A binder for the heavy-metal-associated domain-containing protein from Aureivirga faces a site of mixed chemistry. It has to cover isoleucine, proline and tyrosine side chains while accommodating the glutamines, lysine and cysteine beside them.

The target sequence, which may be one domain of the protein, is: MKIQYFFILIFASLFFSCQSKETKPKETIKTEKQQTGIVQKTYKLDQFKQSCCIKIVDYSLKKIDGLEKIEADVKNQTLSVWYDSSKCDEAKIQEAINKTPYKIVK

The starting design, a 79-residue minibinder, is: GPPPPVDAEKVLALIRNSPKELLRYIRDNGIVEQVARVLTPENAIELQSRVNKVRKEIPEEDLEVARRLISRVFEAHNQ

A model of the two together, with the target as the first chain:
């Protein structure tokens, strides 16, 4: 009885954590139907693999006029950006990223 | 008496010149919170840049101090 109950609790835990994608993506976007002039680019960043890295990039890039959204994935060491090409260009975005501790990898 | 306040100017100099020594000192004295209170987000970003340049020379427990310190600086900034 005890051992069987213990296995059931373990399963419930694994199942719960496996599908917990509720509303963690507040940095993900509300990207919806903005389909005018917005360009999406994804960069691989060196040493961009810890949760504090996300805070740094968010702070460093949030002041760029025309940057609509960023999405960090430290598991894959990538940063995606969505920007209005009429207000800023990719060179400005890349320059800002390369001023952070996480340089764009070619 | 109360613990002496953290000297912000000395911390900033250590970030630029001896980040490994700073992290070890913070860990040995348990003063992450006190140091975080005297740093700006820009200081935390510079610390991360300096750490990245010598990361292989820093033990994991000291790298964890850097992660905690940086996170705490941003948490305090958002209050």

All structures and binding outcomes here are computed predictions, and none comes from an experiment. Each candidate is made from the reference, the best design so far, and compared with it. Mutations are always in the binder.

Candidate 1 changes glutamate 42 and phenylalanine 74 to glutamine. The glutamate, on helix 4, hydrogen-bonds to target Tyr59, and the phenylalanine, on helix 5, lies against target Lys55, Ile56 and Tyr59. The pair scores far below the reference. The binder cannot be placed reliably; lost aromatic packing is a plausible cause, but the two effects are inseparable.

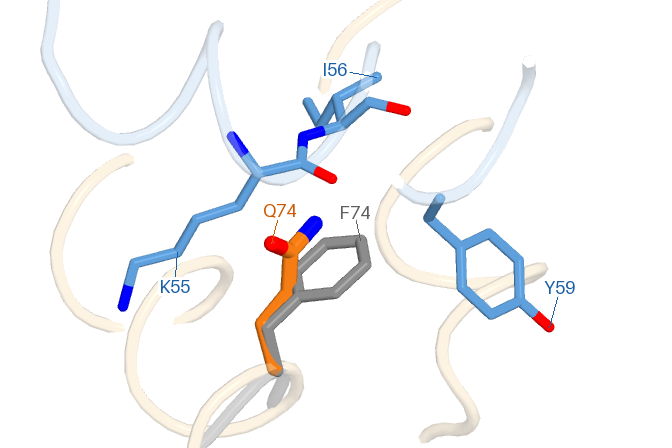
Phenylalanine 74 to glutamine, overlaid on the earlier pose, with the old side chain gray, the new one orange, and target Lys55, Ile56 and Tyr59 blue. The close-ups each come from a single predicted structure, whose polar contacts are dashed; the text follows the consensus of the predictions, so the two can differ.

Candidate 2 changes glutamine 48 to lysine, where helix 4 meets target Ile56, Pro101 and Tyr102. This is predicted to diminish binding greatly. Lysine touches the same three residues, so the cost may come from placing a charge in largely nonpolar surroundings.

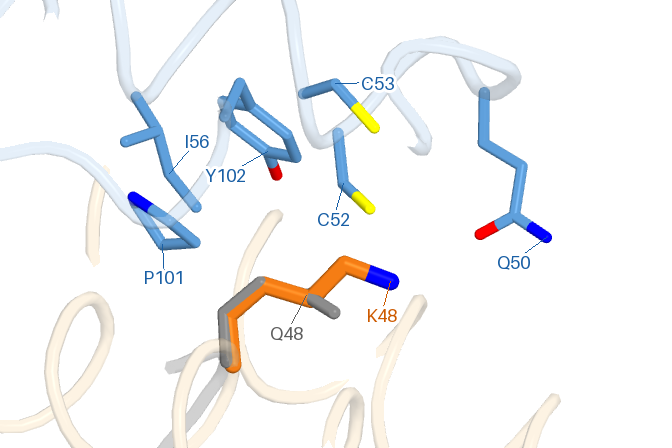
Glutamine 48 to lysine, with target Ile56, Pro101 and Tyr102.

In candidate 3, isoleucine 70 to valine alters a helix 5 residue resting on target Ile56. It scores far below the reference. Valine reaches target Ile56 and Pro101, but the pose shifts and binder Gln48 leaves target Tyr102. Isoleucine's extra carbon may help set how the helices sit.

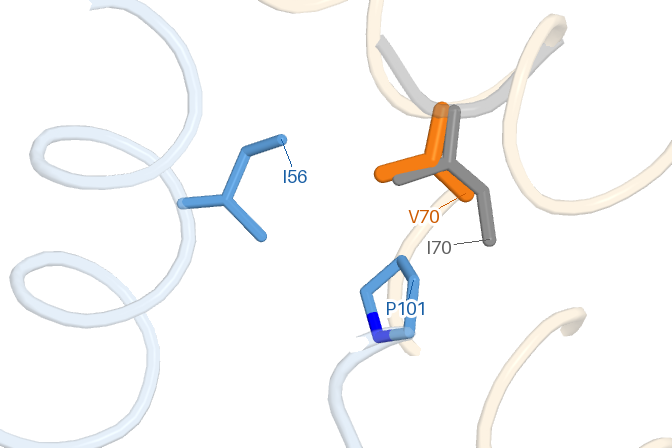
Isoleucine 70 to valine, overlaid in the new pose, with target Ile56 and Pro101.

Candidate 4 changes glutamate 42 to arginine, replacing a side chain that both lies against target Tyr59 and hydrogen-bonds to it. Predicted binding diminishes sharply. Arginine keeps neither contact and sits near target Lys63, where the two positive charges probably repel.

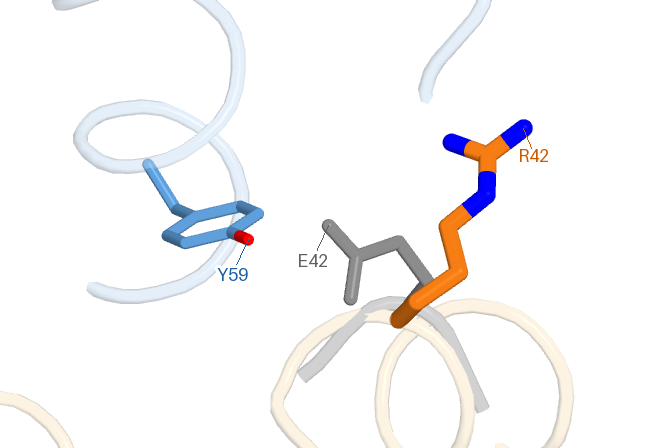
Glutamate 42 to arginine, with target Tyr59.

Candidate 5 combines arginine 55 to aspartate with alanine 76 to lysine. The arginine, on helix 4, only grazes target Gln47 and Gln50, and the alanine, on helix 5, has no lasting contact. The candidate scores above the reference and replaces it, so both mutations carry forward. Binder Asp55 just brushes target Gln47, and binder Lys76 finds no steady partner. These contacts do not explain the gain, and neither mutation can be credited alone.

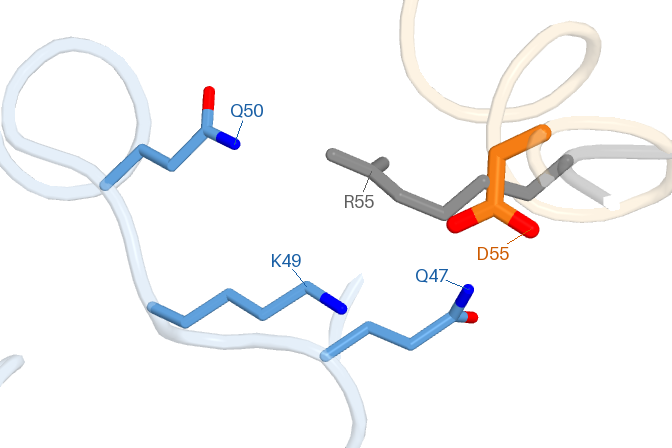
Arginine 55 to aspartate, with target Gln47, Lys49 and Gln50.

Candidate 6 applies glutamine 48 to lysine to this new reference, at the position facing target Ile56, Pro101 and Tyr102. The mutation is predicted to diminish binding. Lysine keeps those neighbours, while binder Glu75 loses its salt bridge to target Lys55. A poorly solvated charge is again a likely factor.

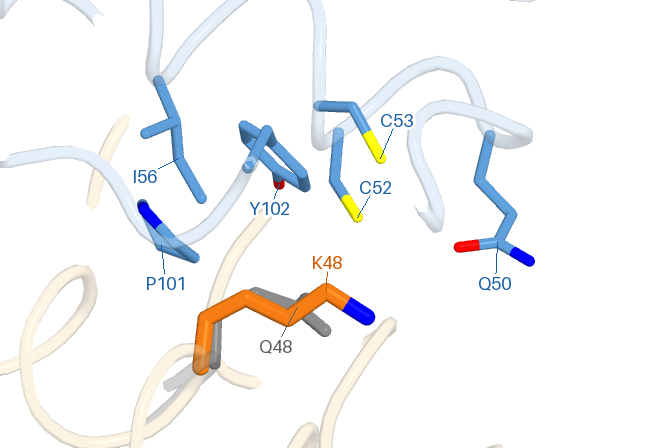
Glutamine 48 to lysine in candidate 6, with target Ile56, Pro101 and Tyr102.

Candidate 7 changes histidine 77 to aspartate, where the end of helix 5 leans on target Tyr59. It scores below the reference. Aspartate hardly reaches the tyrosine, and the salt bridge from binder Glu75 to target Lys55 disappears. A ring probably covers the tyrosine better than a short carboxylate does.

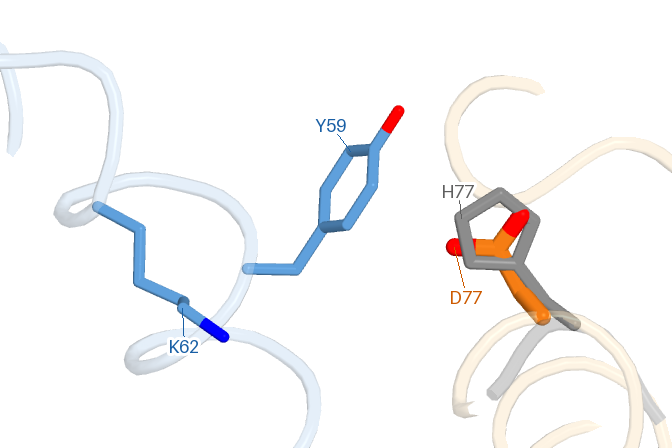
Histidine 77 to aspartate, with target Tyr59 and Lys62.

Candidate 8 pairs aspartate 55 to leucine with phenylalanine 74 to tyrosine. The aspartate skims target Gln47, and the phenylalanine covers target Lys55, Ile56 and Tyr59. Together the mutations are predicted to diminish binding severely. No dependable pose emerges, so it is unclear whether the lost charge or the added hydroxyl matters more.

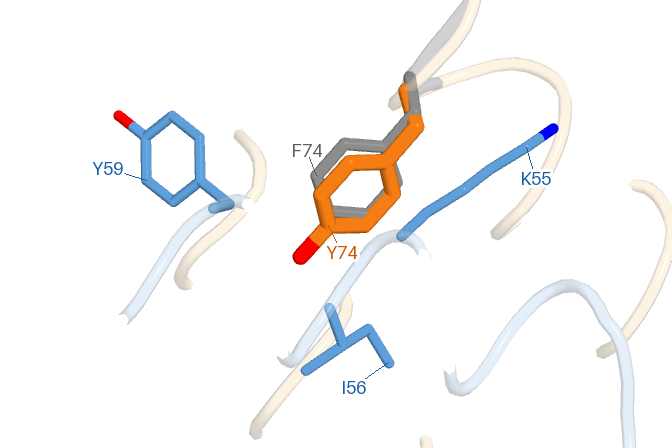
Phenylalanine 74 to tyrosine, with target Lys55, Ile56 and Tyr59.

Candidate 9 changes arginine 67 to aspartate, where helix 5 rests against target Gln50 and Cys52. This is predicted to boost binding, and the candidate becomes the reference. Aspartate keeps both contacts and adds a hydrogen bond to the backbone of target Cys52. Binder Leu63 gains a backbone hydrogen bond with target Gln50, binder Ile70 reaches target Cys52, and binder Ser71 meets target Lys55, although that lysine's salt bridge to binder Glu75 is lost. The cysteine lies near the start of a target helix, where free backbone NH groups probably suit a short carboxylate.

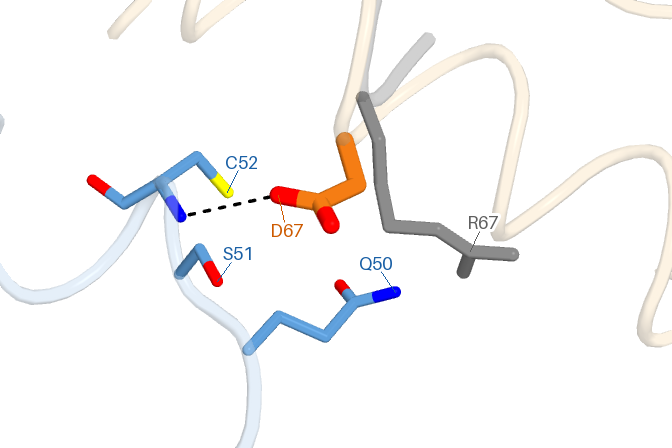
Arginine 67 to aspartate, with target Gln50, Ser51 and Cys52.

Candidate 10 carries proline 59 to serine and serine 71 to leucine. The proline sits in a loop without persistent target contact, while the serine, on helix 5, touches target Lys55. The result scores far below the reference. Binder Ser59 stays unengaged, and binder Leu71 spreads across target Cys52, Lys55 and Ile56. However, binder Leu63 loses its bond to target Gln50, and binder His77 leaves target Tyr59. Leucine may wedge the surfaces out of register, or the loop may loosen without proline.

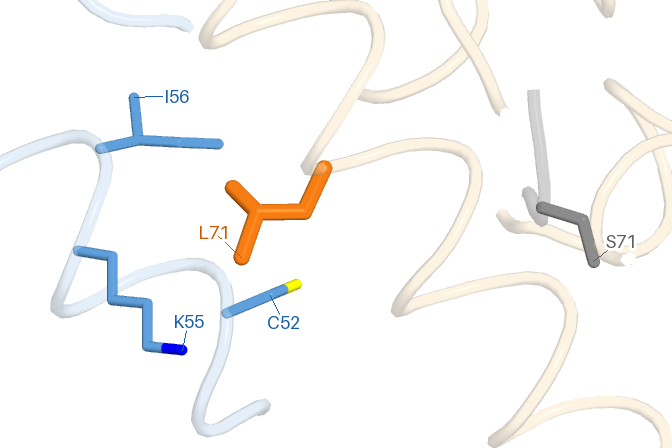
Serine 71 to leucine, overlaid in the new pose, with target Cys52, Lys55 and Ile56.

In candidate 11, aspartate 67 to valine replaces the residue that touches target Gln50 and bonds to the target Cys52 backbone. Predicted binding diminishes greatly. Valine holds no stable contact, and the bond from binder Leu63 to target Gln50 goes too. Its side chain cannot accept a hydrogen bond, which likely releases this edge of the interface.

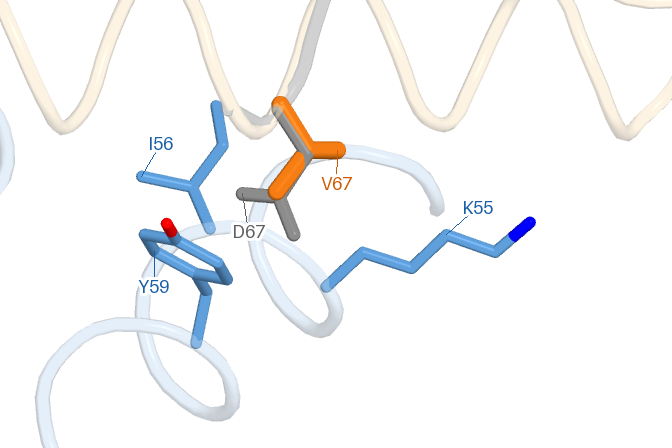
Aspartate 67 to valine, overlaid in the new pose, with target Lys55, Ile56 and Tyr59.

Candidate 12 changes aspartate 28 to glutamate and asparagine 52 to phenylalanine. The aspartate, on helix 2, has no regular target partner; the asparagine, on helix 4, forms backbone-mediated hydrogen bonds with target Gln47 and Pro101. This pair scores far below the reference. Binder Glu28 remains unengaged, and binder Phe52 rests on target Gln50 with neither bond. Binder Gln48 gains a hydrogen bond to target Tyr102 but leaves target Pro101, while binder Glu42 and Ile45 stop packing against target Tyr59. Losing the asparagine's bonds is the likelier cause, though it is not tested alone.

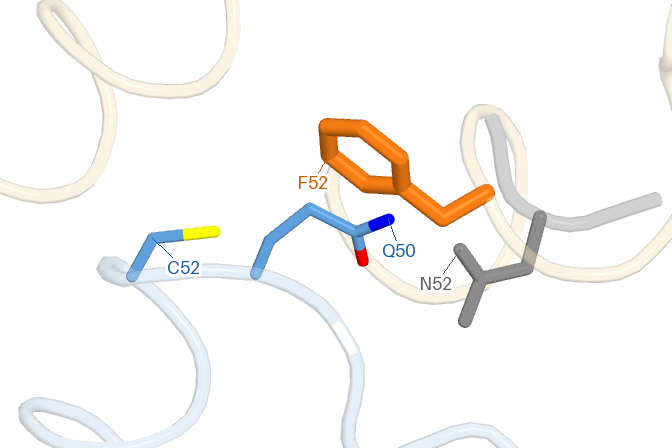
Asparagine 52 to phenylalanine, overlaid in the new pose, with target Gln50 and Cys52.

Candidate 13 changes phenylalanine 74 to leucine, over target Lys55, Ile56 and Tyr59. It scores below the reference. Leucine retains all three partners, and binder Glu75 now lies against target Lys55. A broad, flat ring presumably fits this surface better than a branched chain.

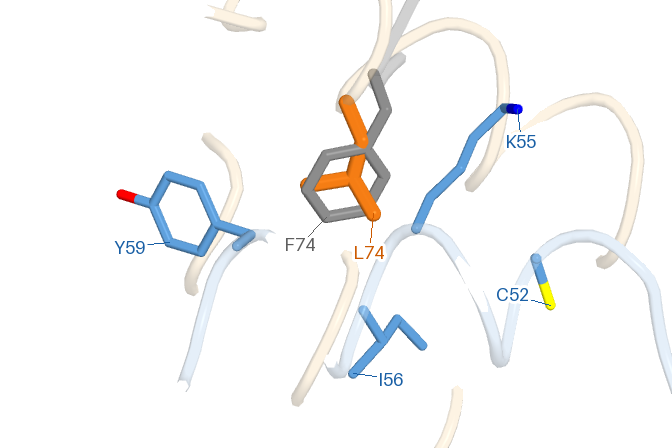
Phenylalanine 74 to leucine, with target Cys52, Lys55, Ile56 and Tyr59.

Candidate 14 joins aspartate 67 to glutamine with phenylalanine 74 to tyrosine. The aspartate engages target Gln50 and Cys52, and the phenylalanine spans target Lys55, Ile56 and Tyr59. The combination is predicted to diminish binding steeply. Both new residues keep those neighbours, but the bond to the target Cys52 backbone vanishes, as does that from binder Leu63 to target Gln50. Binder Ile45 also leaves target Tyr59. This fits a preference for aspartate at binder position 67, although the added hydroxyl may contribute.

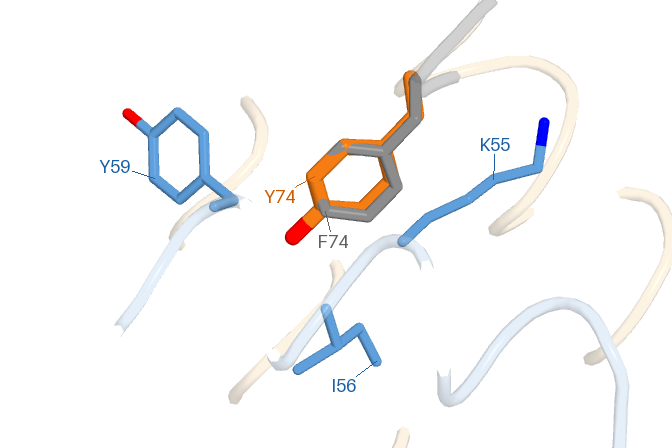
Phenylalanine 74 to tyrosine in candidate 14, with target Lys55, Ile56 and Tyr59.

Candidate 15 changes isoleucine 45 to leucine and glutamate 75 to isoleucine. Binder Ile45, on helix 4, bridges target Ile56, Tyr59 and Pro101, whereas the glutamate only brushes target Lys55. The candidate scores far below the reference. Binder Leu45 keeps only target Ile56, binder Ile75 grazes target Lys55, and binder His77 loses target Tyr59. Altered branching at position 45 may spoil the fit, but the second mutation cannot be excluded.

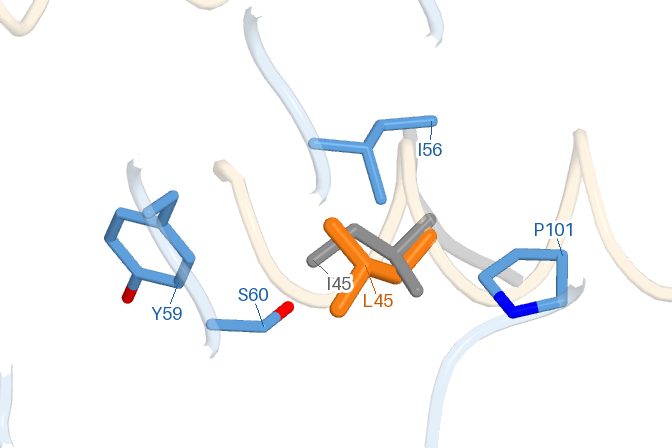
Isoleucine 45 to leucine, with target Ile56, Tyr59, Ser60 and Pro101.

Candidate 16 changes isoleucine 45 to serine, amid target Ile56, Tyr59 and Pro101. This mutation is predicted to diminish binding greatly. Serine makes only glancing contact with target Ile56 and Pro101, and binder Leu63 loses its bond to target Gln50. The position appears to need nonpolar bulk.

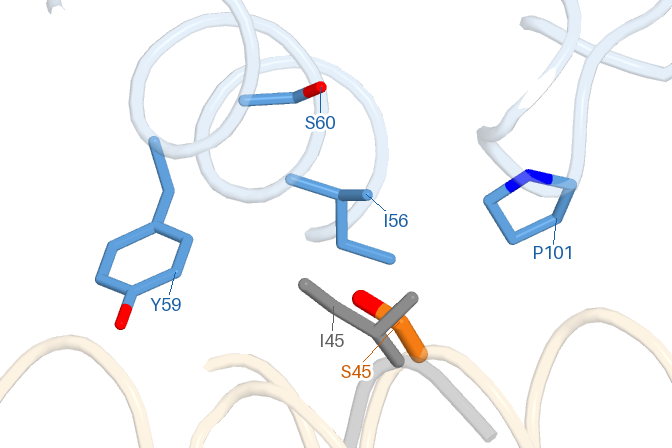
Isoleucine 45 to serine, with target Ile56, Tyr59, Ser60 and Pro101.

The best design overall is candidate 9, which carries arginine 55 to aspartate, arginine 67 to aspartate and alanine 76 to lysine. It scores far above the starting design, and its confidently predicted interface includes a hydrogen bond from binder Asp55 to target Gln47.

Its sequence is: GPPPPVDAEKVLALIRNSPKELLRYIRDNGIVEQVARVLTPENAIELQSRVNKVDKEIPEEDLEVADRLISRVFEKHNQ

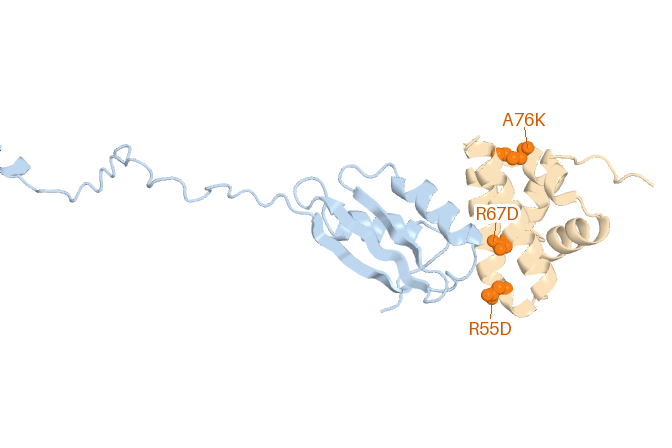
The whole final complex, with the target pale blue, the binder pale orange and the side chains that differ from the start as orange spheres.

The predictions favor a closely fitted nonpolar centre, with binder Ile45, Ile70 and Phe74 gathered around target Ile56. Beside it, they favor binder Glu42 and His77 at target Tyr59, a neutral binder Gln48 against target Pro101 and Tyr102, and binder Asn52 bonded to target Gln47 and Pro101. At binder position 67, the preferred side chain is aspartate, a short acceptor for the target Cys52 backbone. Binder Asp55 and Lys76 are supported only as a pair. The predictions disfavor smaller side chains in the centre, positive charge at binder positions 42 and 48, and aspartate at 77. Leucine at binder position 45 or 71, phenylalanine at 52, and tyrosine or glutamine at 74 also look unfavorable, though each is seen only alongside another mutation.